Nanobody mutations against a Flavobacterium PqqD family protein

A tryptophan, with its broad indole ring, sits in a loop at one side of the binding site on this target, a PqqD family protein from Flavobacterium. Beside it lie strands carrying a mix of aromatic and polar side chains. The binder is a nanobody. All structures and binding outcomes here are computed predictions, and none has been measured.

Target sequence: MKFKITVPAGYQVKNYGNDNLDINVILENKEIFFATLFTTNNIKMLLERDESAFFWAHTMVILKDLKKETIKKFVQEAIDSESLEAIFYKIGNLGQTKGYPSKFEKITDFSNKSE

Starting nanobody: QVQLQESGGGSVQAGGSLTLSCAASGYTDDILAIGWFRQAPGKENEGVAAIRRNSPLTTYADSVKGRFTISRDNAKDTVYLRMNSLKPEDTAIYYCASKNYYNIHSGEYDYWGQGTQVTVSS

Numbering runs sequentially along each chain, not by an antibody scheme, and the tryptophan is target Trp56. Every mutation is in the nanobody. Each mutant is made from, and compared with, the current lead, which is initially the starting design.

1. Pro56Leu/Tyr102Phe alters a CDR2 proline that touches target Arg49 and Phe55, and a CDR3 tyrosine resting on target Ile91 and Thr97. Predicted binding is essentially unchanged, so the starting design stays. Phe102 keeps the same partners, suggesting the hydroxyl adds little. Leu56 forms a backbone hydrogen bond with target Trp56, but the binder's Ile104 loses contacts, perhaps offsetting it.

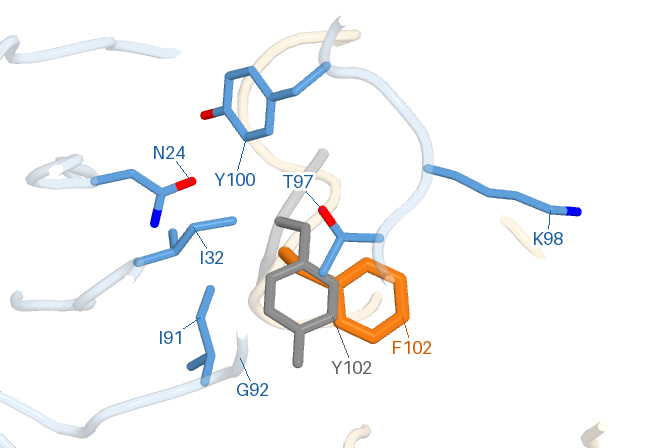
Tyr102Phe near target Ile91 and Thr97, with the old side chain gray, the new one orange and target residues blue. Dashes in these pictures mark polar contacts in a single prediction; the description keeps to bonds found in a majority of the models.

2. Pro56Ala/His105Asn changes the same proline and a CDR3 histidine lying against target Gly99 and Tyr100. The result is a predicted gain, and this mutant becomes the current lead. Ala56 bonds backbone to backbone with target Trp56, plausibly because it has the amide hydrogen that proline lacks. Asn105 hydrogen-bonds to target Thr6 and the Ala9 backbone. Either mutation could be responsible.

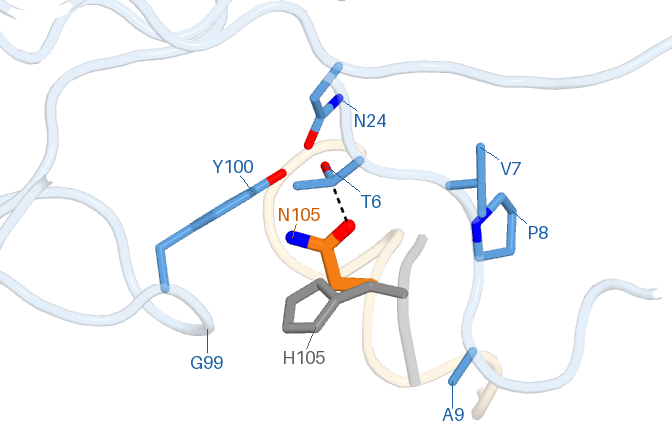
His105Asn with target Thr6, Ala9, Gly99 and Tyr100.

3. In Asn54Lys/Asn100Leu/Ile104Ser/Gly107Asp, Asn54 of CDR2 starts out against target His58, and Ile104 of CDR3 against target Asp22 and Phe34. Asn100 has no stable partner, and Gly107 grazes target Ala9. This is a better predicted binder, and all four mutations carry forward. Lys54 retains the backbone bond to His58, while Ser104 stays on Phe34 and hydrogen-bonds to target Asn24. A small hydroxyl may suit this partly polar patch, though its effect is not isolated.

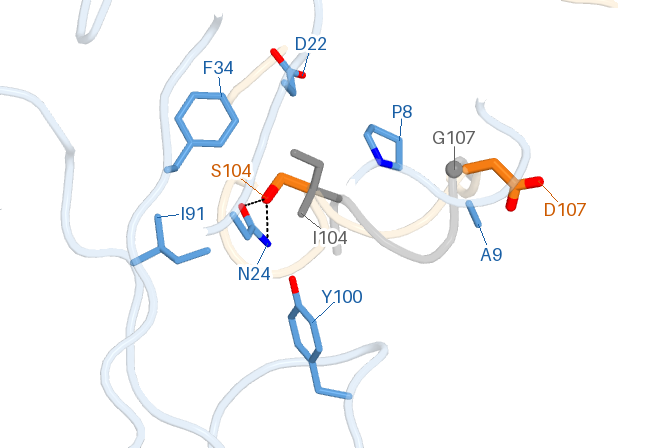
Ile104Ser/Gly107Asp with target Ala9, Asp22, Asn24 and Phe34.

4. Leu32Phe/Lys54Arg/Leu57Lys/Tyr102His spans all three CDRs. Leu32 touches target Phe34, Lys54 bonds to target His58, and Tyr102 rests on target Thr97 and Lys98. Leu57 nestles among target Asn20, Phe38, Leu46 and Phe55. A large predicted loss follows, and the nanobody shifts. Lys57 now forms a salt bridge with target Asp19, and Arg54 lacks the His58 bond. The mostly oily pocket probably disfavors a charge.

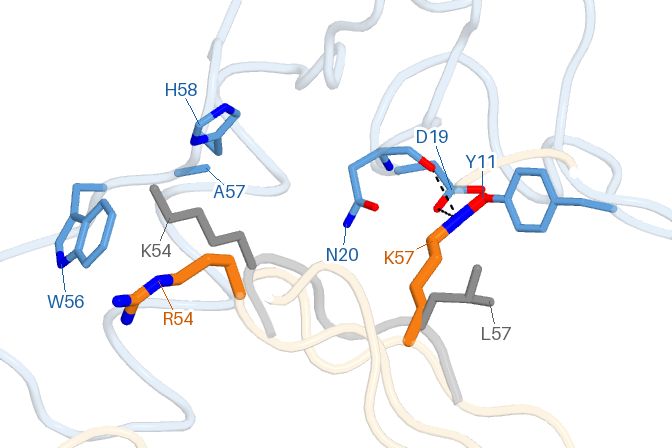
Leu57Lys/Lys54Arg with target Tyr11, Asp19, Ala57 and His58, the old binder overlaid on the new pose.

5. Ala56Met/Thr59Tyr enlarges two CDR2 residues, one packed against target Phe55 and Trp56, the other just brushing target Arg49. The mutant is a poorer predicted binder. Met56 additionally reaches target Phe54, but Tyr59 finds no steady partner, and the binder's Thr58 and Tyr60 lose contacts with Arg49. The extra bulk may displace neighboring residues.

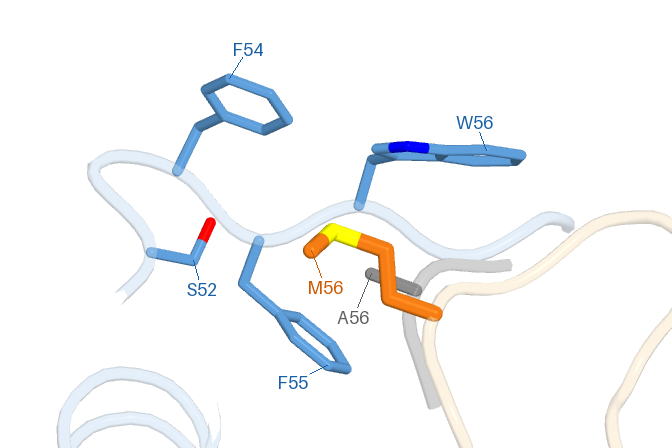
Ala56Met beside target Phe54, Phe55 and Trp56.

6. Ala56Leu/Tyr101Met/Ser104Gln/Asn105Glu replaces that alanine and three CDR3 residues. Tyr101 packs on target Phe34, Tyr89 and Ile91, Ser104 bonds to target Asn24, and Asn105 to target Thr6 and Ala9. The predicted loss is large, with an altered pose. Met101 keeps the tyrosine's packing partners, but Gln104 and Glu105 lose those hydrogen bonds, perhaps because their side chains are too long.

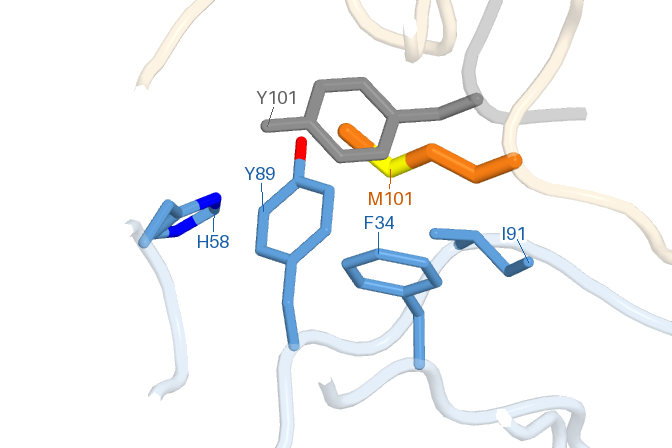
Tyr101Met among target Phe34, Tyr89 and Ile91.

7. Lys54His/Leu57Ser exchanges the lysine bonded to target His58 and the leucine in the pocket by target Phe38. Predicted binding falls sharply, and no reliable pose emerges. Serine is probably too small and polar for the pocket, although His54 may share the blame.

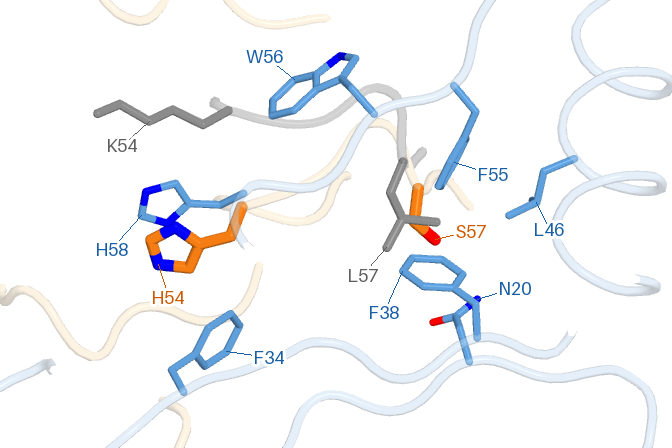
Leu57Ser/Lys54His with target Phe38, Leu46, Phe55 and His58.

8. Lys54Glu/Leu57Arg/Ser104Tyr/Asp110Leu alters the same pair, plus the serine bonded to target Asn24 and a CDR3 aspartate salt-bridged to target Lys98. It is a much poorer predicted binder, whose placement is too uncertain to interpret. Putting a charge in the oily pocket and removing a salt bridge are both plausible costs.

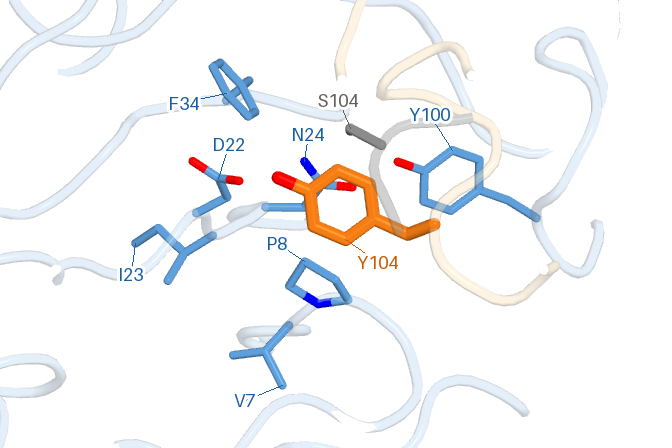
Ser104Tyr near target Asp22, Asn24 and Phe34.

9. Ala56Trp/Asp107Met replaces the alanine on target Phe55 and Trp56 and an aspartate that skims target Ala9. The outcome is a large predicted loss. Yet the new tryptophan keeps the backbone bond and adds contacts with target Ser52 and Phe54, while Met107 packs on Ala9. These contacts do not explain the decline.

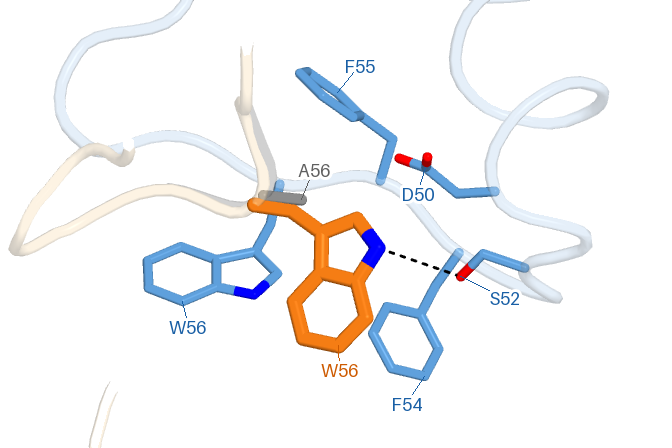
Ala56Trp with target Ser52, Phe54, Phe55 and Trp56.

10. Lys54Phe/Ser55Phe changes adjacent CDR2 residues that bond to the backbones of target His58 and Trp56, respectively. The model gives a large predicted loss and cannot settle on a pose. Two bulky rings may crowd a stretch where the backbones approach closely.

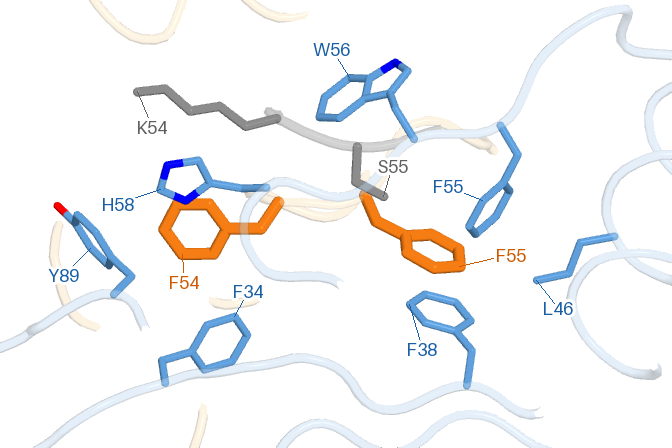
Ser55Phe/Lys54Phe near target Phe34, Trp56 and His58.

11. Arg52Leu/Ser104Leu removes a CDR2 arginine that forms a salt bridge with target Asp22 and a hydrogen bond with target Thr36, along with the serine on target Asn24. This mutant is a far poorer predicted binder, with no trustworthy pose. Leucine side chains can make none of those polar bonds, which probably contributes.

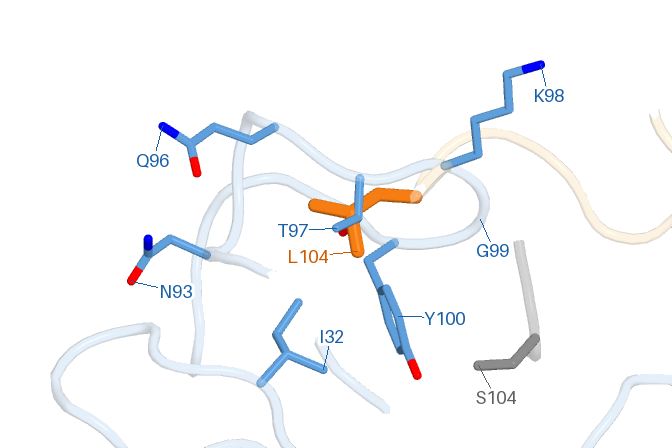
Ser104Leu overlaid on the earlier design's pose, with target Thr97, Lys98 and Tyr100.

12. Leu57Gly/Ser104Leu strips the side chain from the pocket by target Phe38 and again replaces the serine on target Asn24. There is a large predicted loss. Gly57 only grazes target Leu46 and Phe55. Leu104 packs widely, including on target Val7, Pro8 and Ile23, but the binder's Asn105 loses its bond to target Ala9. The new packing seemingly cannot repay an emptied pocket.

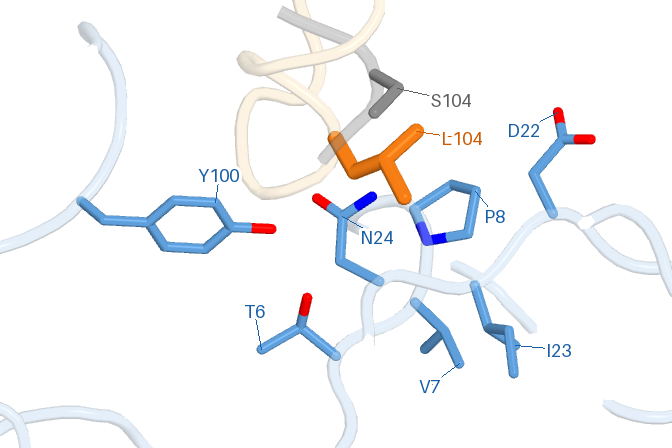
Ser104Leu with target Val7, Pro8, Ile23 and Asn24.

13. Lys54Gln/Leu57Val revisits the lysine at target His58 and the pocket leucine. It brings a predicted loss and a shifted pose. Gln54 moves onto target Phe34, and Val57 keeps target Phe38 and Phe55 but no longer reaches Asn20 or Leu46. Valine may fill the pocket only partly, which would fit a milder loss than the preceding substitutions there.

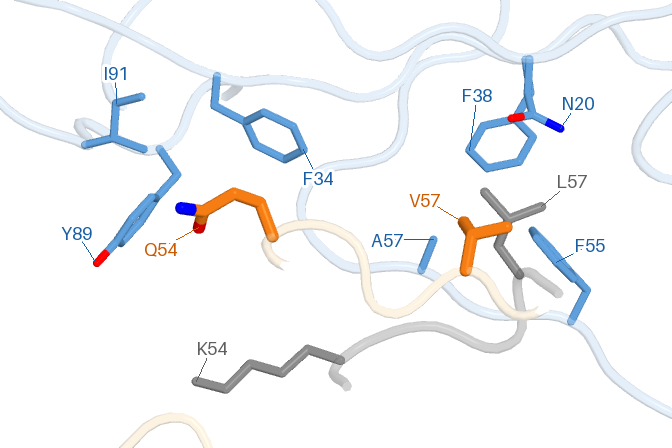
Leu57Val/Lys54Gln with target Phe34, Phe38 and Phe55.

14. Ser55Gly/Tyr102His replaces the serine touching target Trp56 and Ala57 and the tyrosine on target Thr97 and Lys98. A predicted gain makes this the current lead. His102 hydrogen-bonds to the Lys98 backbone and, through its own backbone, to target Tyr100. Gly55 gives up a hydrogen bond but may let the loop settle, since the binder's Lys54 now packs on target Trp56. The binder's Asp30 also gains a bond to target Tyr89. His102 appeared in mutant 4 too, so its value may depend on the mutations around it.

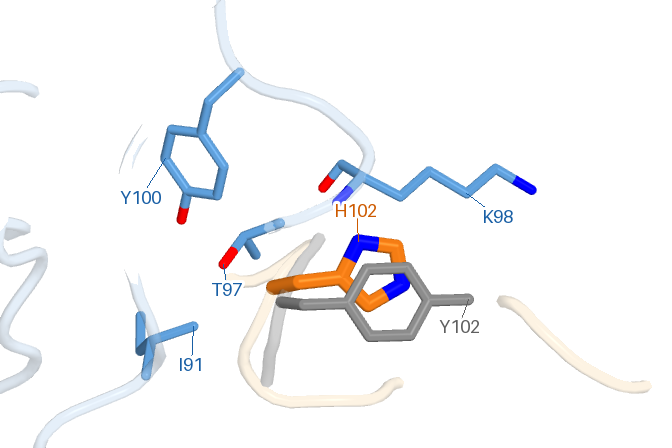
Tyr102His beside target Thr97, Lys98 and Tyr100.

15. Leu32Asn/Gly55Tyr/Ala56Trp/Asn105Trp alters the leucine on target Phe34, two small residues beside target Trp56, and the asparagine lying along target Thr6 to Ala9. Predicted binding drops steeply, leaving no dependable pose. Three large rings may simply not fit at these close approaches.

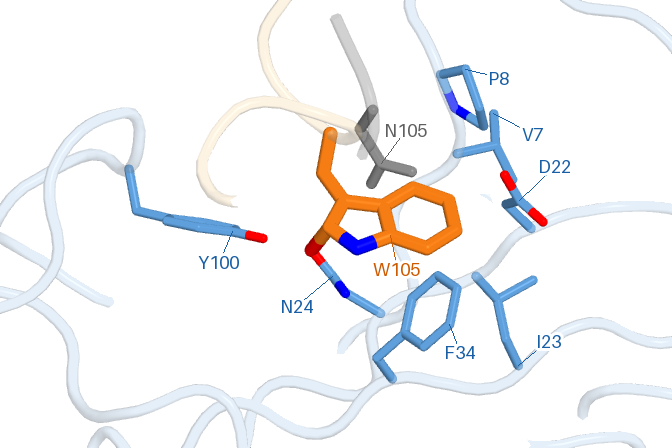
Asn105Trp near target Val7, Pro8 and Tyr100.

16. Lys54Asn/Ala56Gly/Ser104Ile/Asn105His restores three starting residues and trims the alanine. The outgoing residues touch target His58, Phe55, Asn24 and Thr6, respectively. The mutant is a much poorer predicted binder, and it sits differently. Gly56 lacks the bond to target Trp56, His105 returns to target Gly99 and Tyr100, and the binder's Leu57 slips off target Asn20 and Phe38. Both loops appear to lose their seating.

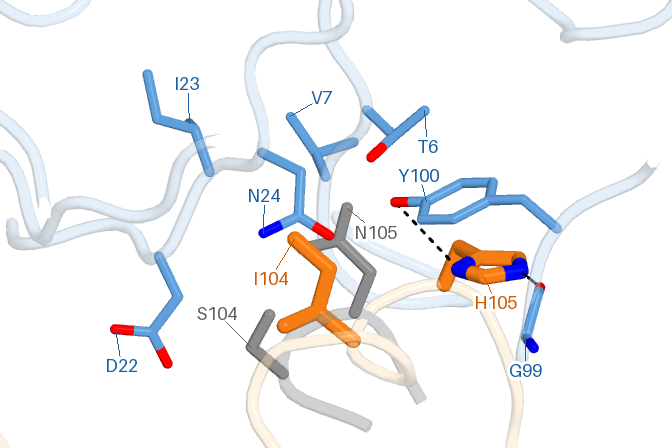
Ser104Ile/Asn105His with target Val7, Asn24, Gly99 and Tyr100.

17. Asp30Tyr/Leu32Val changes two CDR1 residues, one hydrogen-bonded to target Tyr89 and the other packed on target Phe34. Here the predicted loss is large. Val32 still touches Phe34, but Tyr30 has no lasting contact, and the binder's Ser104 leaves target Asn24 and Phe34. CDR1 may therefore help position CDR3.

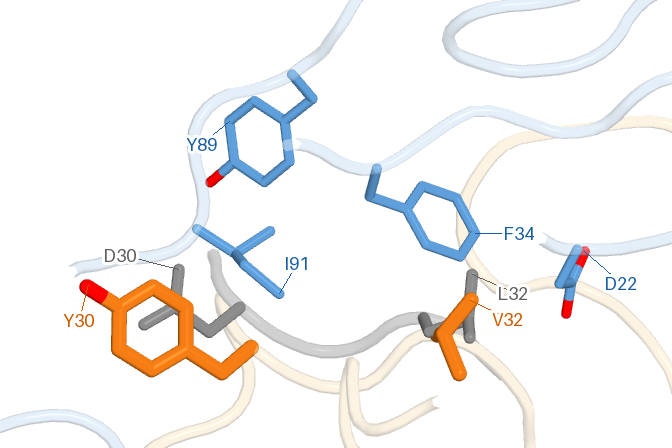
Leu32Val/Asp30Tyr with target Phe34 and Tyr89.

18. Asp29Lys/Leu57Ala/His102Val/Asn105Val replaces a CDR1 aspartate with no steady partner, the pocket leucine, and the residues bonded to target Lys98 and Thr6. The nanobody repositions, with a large predicted loss. Lys29 reaches target Trp56 and Val105 touches target Tyr100, but Ala57 and Val102 hold no stable contacts. Losing pocket packing and hydrogen bonds together is the likely cause.

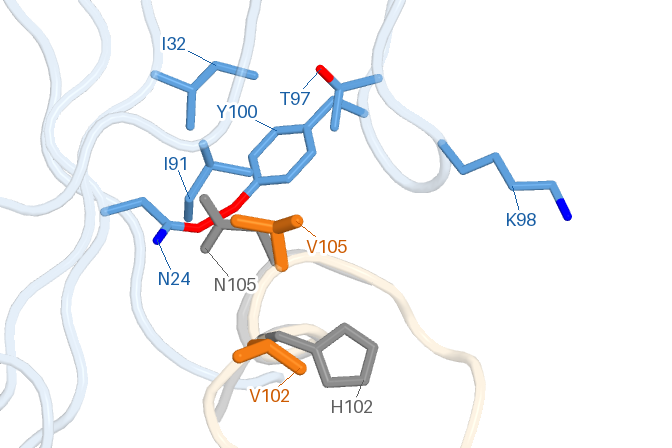
Asn105Val/His102Val with target Asn24, Lys98 and Tyr100, the old binder overlaid on the new pose.

The best design overall is mutant 14, which combines the mutations of mutants 2, 3 and 14. It is a far better predicted binder than the start, with a confidently modelled interface.

Final nanobody: QVQLQESGGGSVQAGGSLTLSCAASGYTDDILAIGWFRQAPGKENEGVAAIRRKGALTTYADSVKGRFTISRDNAKDTVYLRMNSLKPEDTAIYYCASKLYHNSNSDEYDYWGQGTQVTVSS

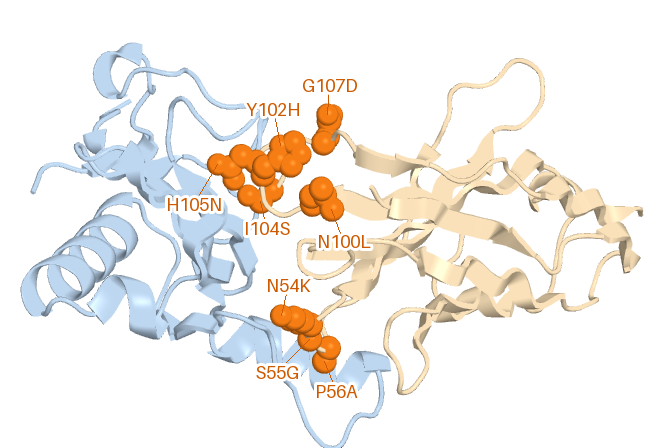
The final complex, with the target pale blue, the binder pale orange and side chains that differ from the start as orange spheres.

Because the mutations come in groups, single-position preferences are inferences. In CDR2, the predictions favor Leu57 in the pocket formed by target Asn20, Phe38 and Leu46, and Arg52 opposite target Asp22. They favor Lys54, Gly55 and Ala56 along the target's Trp56 loop, where backbone bonds seem to count for more than bulk, with Thr58 and framework Tyr60 meeting target Arg49.

In CDR3, they favor retaining Tyr101 on target Phe34, Tyr89 and Ile91, along with compact hydrogen-bonding residues: His102 at target Lys98, Ser104 at target Asn24 and Asn105 at target Thr6. In CDR1, Asp30 supplies a hydrogen bond to target Tyr89, and Leu32 a nonpolar contact with target Phe34. The predictions argue against small or charged residues at binder position 57, large rings at 54 to 56, and trading CDR3's polar bonds for extra bulk.